Substitutions in an antibody Fv modelled against an HTH hxlR-type protein

The starting design is an antibody Fv that sits against helices of its target, an HTH hxlR-type domain-containing protein.

Starting design: VH: QVQLQQSGPRLVRPSQTLSLTCAISGDSVTRIGVLWSWIRQSPSRGLEWLGRTYYFFSWDNKYAVSVESRITVNPDTSRNQFTLQLNSVTPEDTALYYCARETAISGYFFVFDYWGQGTLVTVSS VL: QSALTQPASVSGSPGQSITISCTGTSSDMSSLTVVHWYQQHPDKAPKVLLYEDSKRASGVSSRFSGSKSGNTASLTISGLQAEDQADYHCQSVTLSGYYVFGGGTKLTVL

Target: METTQSTSPQVLSVADCPHRLLLDQIVDKWSVLIMAVLCQQPTRFNAIKRQLEGVTQKALTQSLRRLQRNGIVERKVLDTSPVAVEYSITALGKTLKEPFQAIYAWTLDYLPEVERARAKFDQCQQEKEE

Folding the sequences together gives this model.
Amino acid sequence: METTQSTSPQVLSVADCPHRLLLDQIVDKWSVLIMAVLCQQPTRFNAIKRQLEGVTQKALTQSLRRLQRNGIVERKVLDTSPVAVEYSITALGKTLKEPFQAIYAWTLDYLPEVERARAKFDQCQQEKEE
Amino acid sequence: QVQLQQSGPRLVRPSQTLSLTCAISGDSVTRIGVLWSWIRQSPSRGLEWLGRTYYFFSWDNKYAVSVESRITVNPDTSRNQFTLQLNSVTPEDTALYYCARETAISGYFFVFDYWGQGTLVTVSS
Amino acid sequence: QSALTQPASVSGSPGQSITISCTGTSSDMSSLTVVHWYQQHPDKAPKVLLYEDSKRASGVSSRFSGSKSGNTASLTISGLQAEDQADYHCQSVTLSGYYVFGGGTKLTVL
């Protein structure tokens, strides 16, 4: 973490604030998708891995441990043969449903406008490279 | 193979509620990244999208402005299906109704890639 | 009132090429974001033909091609065959995510 001295000893930089540091732990591709899967129902590790096509076992394990450390998901060892692990969203984790759903809904509504902007930018870059 | 099987009454009286069901096989109504829509077709208006439901963190809906005060689209996860309810129907709601799945096949835009067989609903007294 | 206009009908003889246009007619559709094309045979549900302007759906012949520029998209069918006789619908999306269909074009193979 980069340290910047402020003009007030009680003020941290925006980059170092606790809220931004928390966002780093939960706002990434695999963490968001894991939470979306678990908000539907408790899910076993291998079922999560199948739904998140392209995730490695290492990456999934790391993301689940991080979410567990932040109190967002919980892990349960099932008394089955063979032994299985099930993950579920916590009460704290459920508080993220509305903000993340709102962002996702925004992407569905406004992707057409974003794609128009991307096309205009790409056309401009092509004309400059001529 | 994905199949969408429609069911529901074909005759509805004016002012009543039109209710249709779409049963899904070969996919899950809860699959993330997929949207579930109702579309209708009439000679005077052609194809007309009515609304959709989907799951990400929760169930969410979007409805065409023309029907948004009268329409509800609901999932039923236990039966792997979704329903259309259209309240206060008039003869202008007479149409061939389709359910459809939306996916982003290889890009960022959703397309209606699987359709039910259609249900002709007549609204008359 | 559809924000997308298609000709009501188009005809051609076997072996010919035909083009079906799809034109935005409202301020919301003055520049098309994306266009999909659906083929619908009589008494059948529509089926994806082209998506994202020009990409062919699985199993669709290379005789079908698409283009888009400004407020207009085009579906071109080369080497016209009897089985191409169907209704063709274009579909786009508004900048706020509402789906819009064209009025449809009946293609008759003479």

Heavy-chain CDR-H2 lays Tyr54, Tyr55, Phe56 and Phe57 across a largely nonpolar surface spanning target Val32 to Gln40 and Lys97 to Leu108. CDR-H3 and the light chain gather around target Pro112. Numbering is sequential along each chain. All structures and binding effects are model predictions, and experiments might show otherwise. Each variant is made from the template, the best design so far.

(1) Heavy-chain Arg52 to Tyr accompanies light-chain Thr33 to Ile. The arginine grazes target Leu108 and Asp109, and the threonine rests on target Pro112. Predicted binding surpasses that of the starting design, and this variant becomes the template. The tyrosine only brushes Leu108, while the isoleucine reaches both Pro112 and target Arg116. Added nonpolar contact may help, but neither substitution is tested alone.

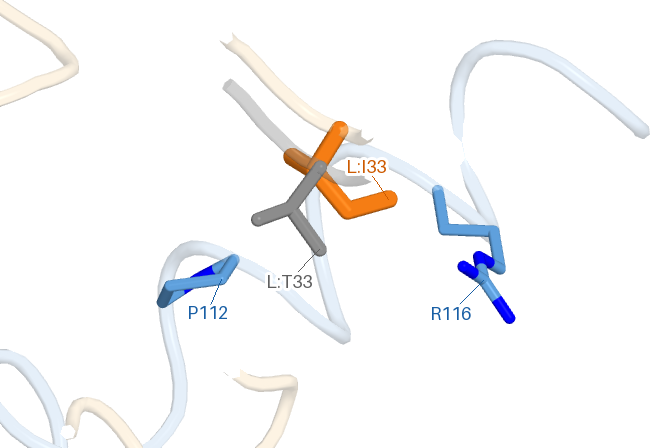
Light-chain Thr33 to Ile, with the old side chain gray, the new one orange, and target Pro112 and Arg116 blue. The close-ups each come from a single predicted structure, whose polar contacts are dashed; the text counts only contacts that most of the models share.

(2) Heavy-chain Ile32 to Ser and Tyr54 to Phe are combined. The isoleucine contacts target Ala36 and Val37; the tyrosine hydrogen-bonds to target Gln101 and lies against target Tyr104 and Leu108. Modelled binding is diminished. Phenylalanine keeps the ring contacts without the hydrogen bond, and serine merely grazes target Gln40. Either loss could be responsible.

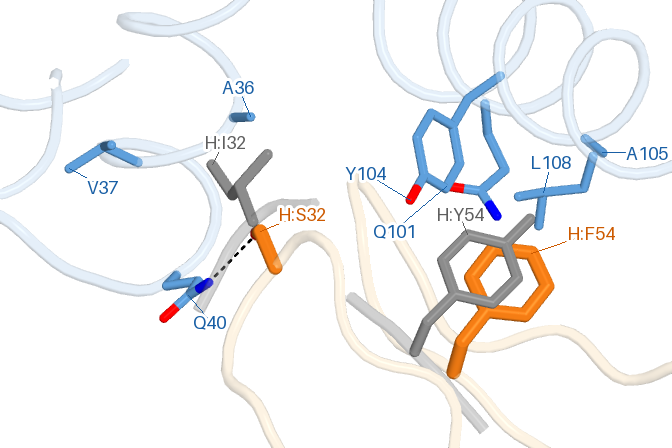
Heavy-chain Ile32 to Ser and Tyr54 to Phe, with target Ala36, Val37, Gln101 and Tyr104.

(3) Heavy-chain Tyr52 to Arg is paired with heavy-chain Phe57 to Glu. The tyrosine skims target Leu108, while the phenylalanine contacts target Val32, Met35, Ala36, Cys39, Lys97 and Phe100. The complex is predicted to be less stable. Arginine forms a salt bridge with target Asp109, and glutamate retains most of the ring's neighbours. Placing a carboxylate in such nonpolar surroundings probably costs more than the bridge returns.

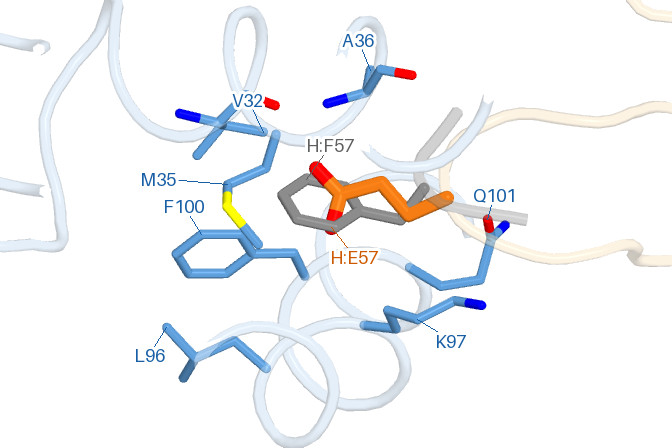
Heavy-chain Phe57 to Glu, with target Val32, Met35, Ala36 and Phe100.

(4) Heavy-chain Tyr54 to Lys replaces the residue that meets target Gln101, Tyr104 and Leu108. Predicted binding falls far behind the template's. No reliable pose emerges, but a flexible, charged side chain is presumably a poor replacement for a ring that both packs and hydrogen-bonds.

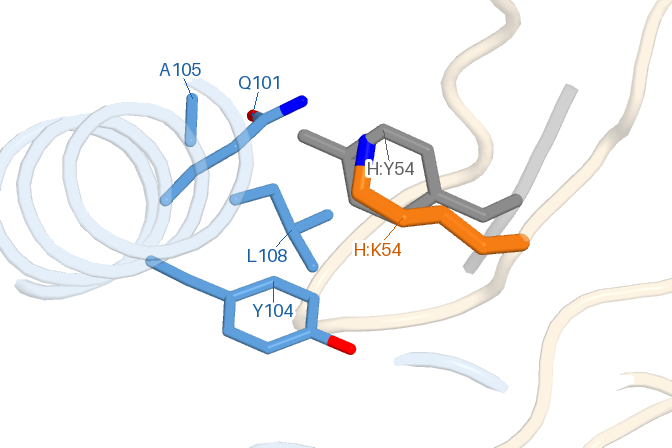
Heavy-chain Tyr54 to Lys, with target Gln101, Tyr104 and Leu108.

(5) Heavy-chain Leu35 to Tyr and Tyr54 to Lys both replace residues lying against target Leu108. Computed binding is greatly diminished, and the pose is uncertain. The lysine alone suffices for a large loss, which the new tyrosine does not repair.

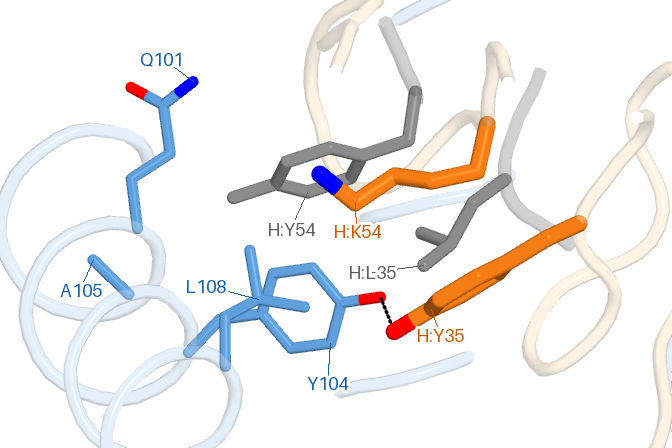
Heavy-chain Leu35 to Tyr and Tyr54 to Lys, with target Tyr104 and Leu108.

(6) Light-chain Gly97 to Gln adds a side chain where the backbone hydrogen-bonds to that of target Asp109. The modelled complex is less stable. The bond survives and glutamine reaches target Pro112, but light-chain Leu95 loses target Arg116. Glycine may permit a loop shape that glutamine strains.

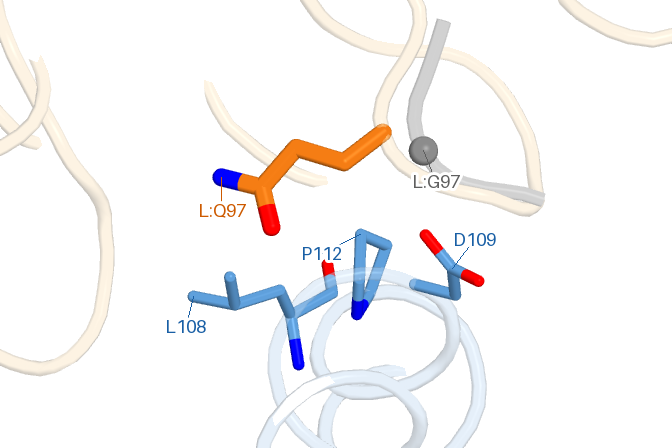
Light-chain Gly97 to Gln, with target Leu108, Asp109 and Pro112.

(7) Heavy-chain Phe56 to Val and Phe57 to His change adjacent rings that share target Val32 and Ala36. Expected binding trails the template's by a wide margin. The Fv cannot be placed with confidence; smaller or more polar side chains probably cover this hydrophobic patch poorly.

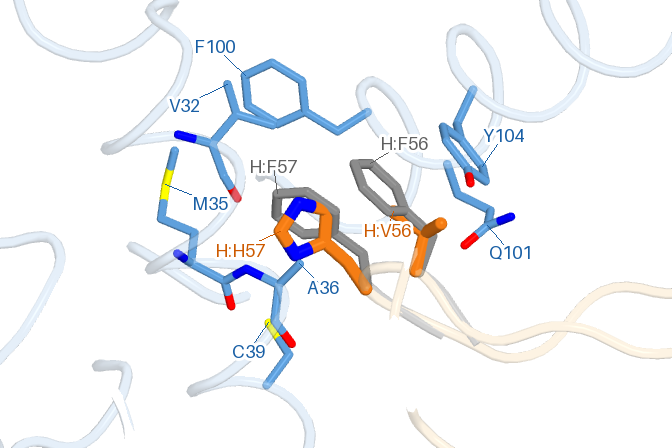
Heavy-chain Phe56 to Val and Phe57 to His, laid onto the template's pose, with target Val32, Ala36, Phe100 and Tyr104.

(8) Heavy-chain Thr30 to Ser joins heavy-chain Ile32 to Leu. The threonine touches and hydrogen-bonds to target Gln40, and the isoleucine meets target Ala36 and Val37. Predicted binding is enhanced, and both substitutions enter the template. Serine keeps the hydrogen bond, leucine keeps Ala36, and heavy-chain Phe56 gains contact with target Leu33. The loops may fit together better, although the credit cannot be divided.

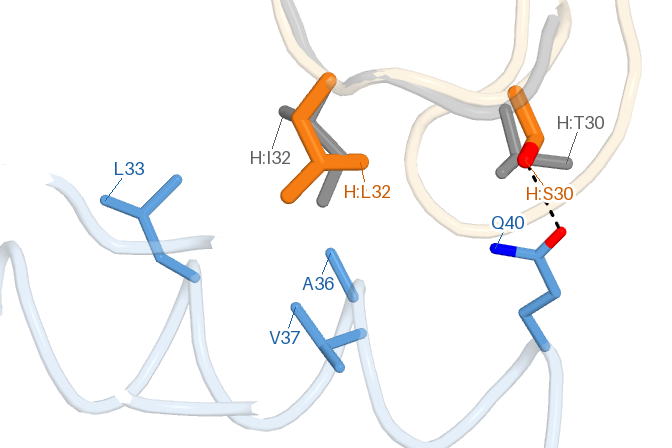
Heavy-chain Thr30 to Ser and Ile32 to Leu, with target Leu33, Ala36, Val37 and Gln40.

(9) Heavy-chain Leu32 to Glu and Tyr54 to Phe alter the partners of target Ala36 and Gln101, respectively. The computed complex is much less stable. Glutamate stays against Ala36, but the bond to Gln101 disappears, as do hydrogen bonds from heavy-chain Tyr55 to the target backbone. Variant 2 carries the same phenylalanine with a smaller loss, suggesting an extra penalty for charge beside Ala36.

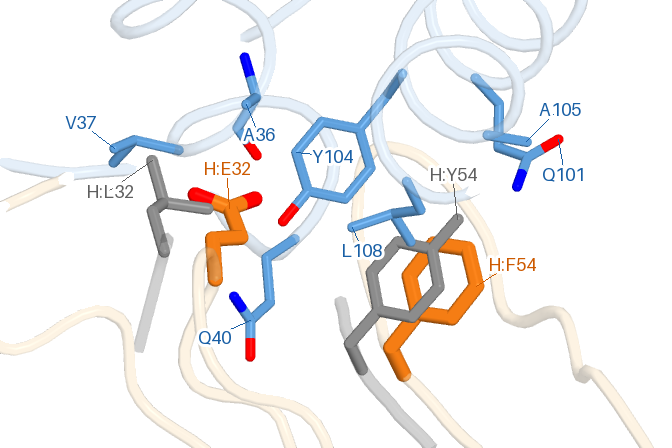
Heavy-chain Leu32 to Glu and Tyr54 to Phe, with target Ala36, Gln101 and Tyr104.

(10) Heavy-chain Leu32 to Ala shortens the side chain resting on target Ala36. Modelled binding trails that of the template. Alanine scarcely reaches Ala36, and other contacts show both gains and losses. This position appears to need nonpolar bulk to span the gap.

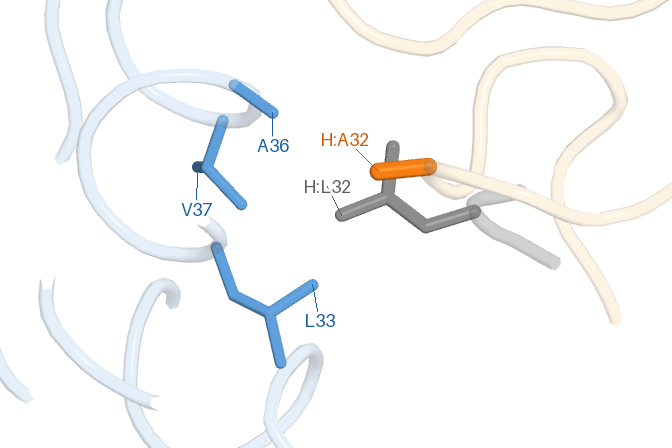
Heavy-chain Leu32 to Ala, with target Leu33, Ala36 and Val37.

(11) Heavy-chain Ser30 to Asn accompanies light-chain Leu95 to Asp. The serine hydrogen-bonds to target Gln40, and the leucine lies along target Glu113 and Arg116. Predicted binding is roughly preserved, and the template is unchanged. Asparagine keeps the hydrogen bond, and aspartate forms a salt bridge with Arg116. The cost of stripping water from the charges may cancel their attraction.

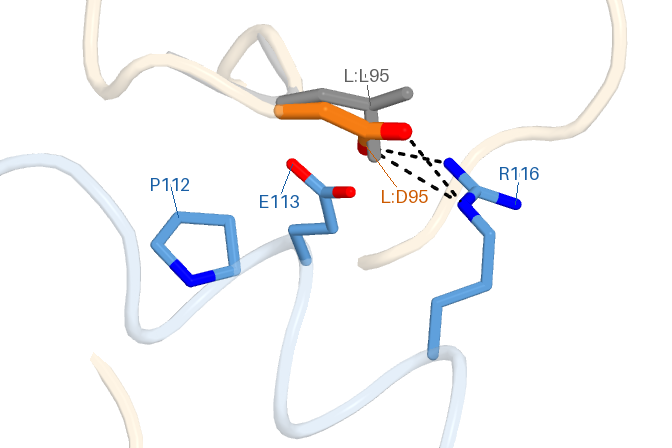
Light-chain Leu95 to Asp, with target Pro112, Glu113 and Arg116.

(12) Heavy-chain Tyr54 to Arg and Phe57 to Ser replace rings whose neighbours include target Tyr104 and Phe100, respectively. The complex is expected to be far less stable. There is no dependable pose to inspect, but the result fits a need for aromatic packing in this loop.

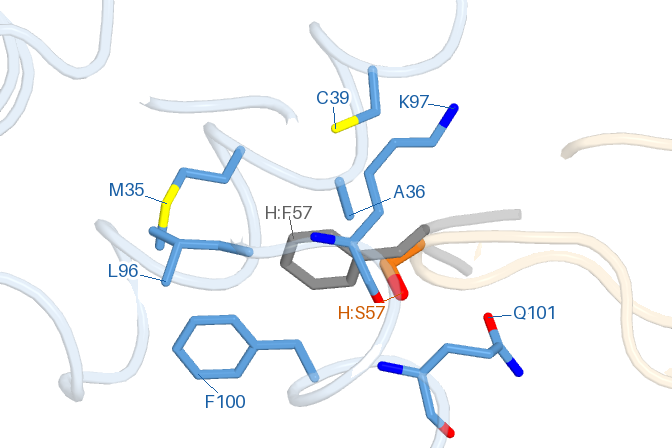
Heavy-chain Phe57 to Ser, laid onto the template's pose, with target Met35, Cys39 and Phe100.

(13) Heavy-chain Tyr108 to Pro changes a CDR-H3 residue that leans on target Glu115. Predicted binding exceeds the template's, and the substitution is carried forward. Proline touches the same residue, so contacts do not explain the gain. Its constrained backbone may steady the loop.

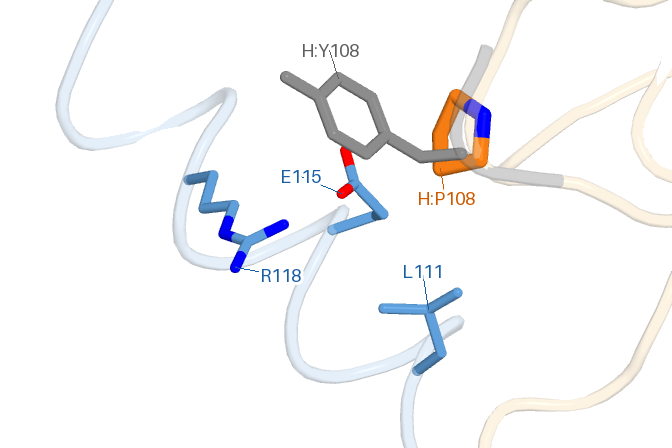
Heavy-chain Tyr108 to Pro, with target Leu111, Glu115 and Arg118.

(14) Heavy-chain Phe56 to Ser is paired with light-chain Leu95 to Phe. The original ring covers target Val32, Leu33, Ala36 and Tyr104; the leucine touches target Glu113 and Arg116. Modelled binding is sharply diminished. Serine hydrogen-bonds to target Gln101 but packs only against Tyr104, and the new phenylalanine retains only Arg116. Lost hydrophobic cover is a likely cause, though both substitutions may contribute.

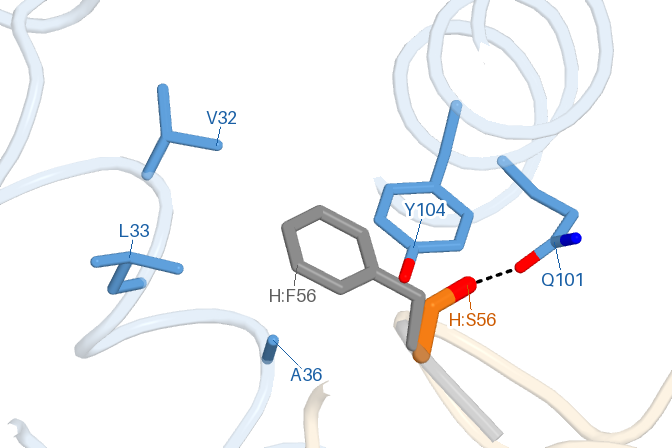
Heavy-chain Phe56 to Ser, with target Val32, Leu33, Ala36, Gln101 and Tyr104.

(15) Heavy-chain Gly33 to Leu and Tyr52 to Arg replace residues in glancing contact with target Tyr104 and Leu108, respectively. The predicted complex is less stable. The new leucine settles against Tyr104, arginine only skims Leu108 and target Asp109, and heavy-chain Leu35 loses Leu108. Crowding or the returning charge could be responsible.

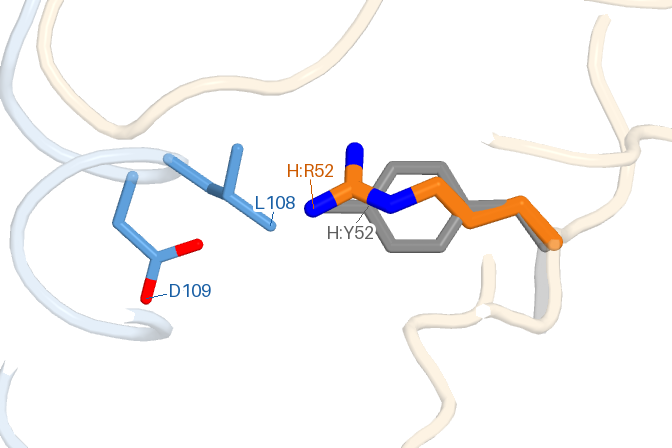
Heavy-chain Tyr52 to Arg, with target Leu108 and Asp109.

(16) Heavy-chain Phe56 to Tyr accompanies light-chain Ile33 to His. The phenylalanine contacts target Val32, Leu33, Ala36 and Tyr104, and the isoleucine target Pro112. Computed binding falls short of the template's. Histidine keeps Pro112, but tyrosine loses Val32, and heavy-chain Phe57 loses target Cys39. The added hydroxyl may disturb the nonpolar fit, although histidine could also matter.

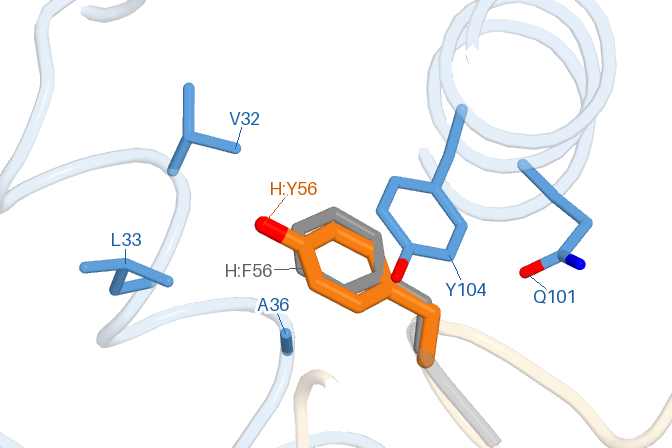
Heavy-chain Phe56 to Tyr, with target Val32, Leu33, Ala36 and Tyr104.

The best design is variant 13, carrying heavy-chain Ser30, Leu32, Tyr52 and Pro108 and light-chain Ile33. Its interface is confidently modelled, and its predicted binding is far better than that of the starting design.

Final design: VH: QVQLQQSGPRLVRPSQTLSLTCAISGDSVSRLGVLWSWIRQSPSRGLEWLGYTYYFFSWDNKYAVSVESRITVNPDTSRNQFTLQLNSVTPEDTALYYCARETAISGPFFVFDYWGQGTLVTVSS VL: QSALTQPASVSGSPGQSITISCTGTSSDMSSLIVVHWYQQHPDKAPKVLLYEDSKRASGVSSRFSGSKSGNTASLTISGLQAEDQADYHCQSVTLSGYYVFGGGTKLTVL

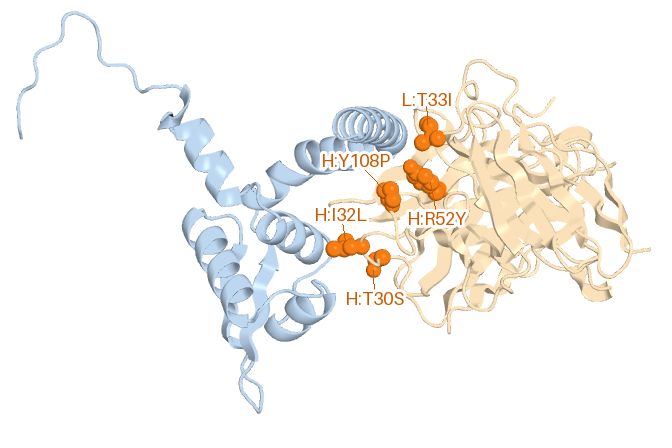
The final complex, with the target pale blue, the Fv pale orange, and side chains that differ from the start as orange spheres.

The predictions favor an aromatic heavy-chain core: Phe56 and Phe57 on the nonpolar patch around target Val32 and Ala36, and Tyr54 against target Tyr104 and Leu108 while bonding to target Gln101. Every variant altering these rings fares worse, though only Tyr54 is changed alone. Nearby, they favor a bulky aliphatic residue at heavy-chain position 32 and accept Ser, Thr or Asn at heavy-chain position 30 as a partner for target Gln40.

Around target Pro112 and Glu115, the predictions favor light-chain Gly97 and heavy-chain Pro108; light-chain Ile33 and heavy-chain Tyr52 are supported as a pair. They argue against shrinking the core side chains or putting charge on the nonpolar patch, and a new salt bridge is no assurance of stronger predicted binding.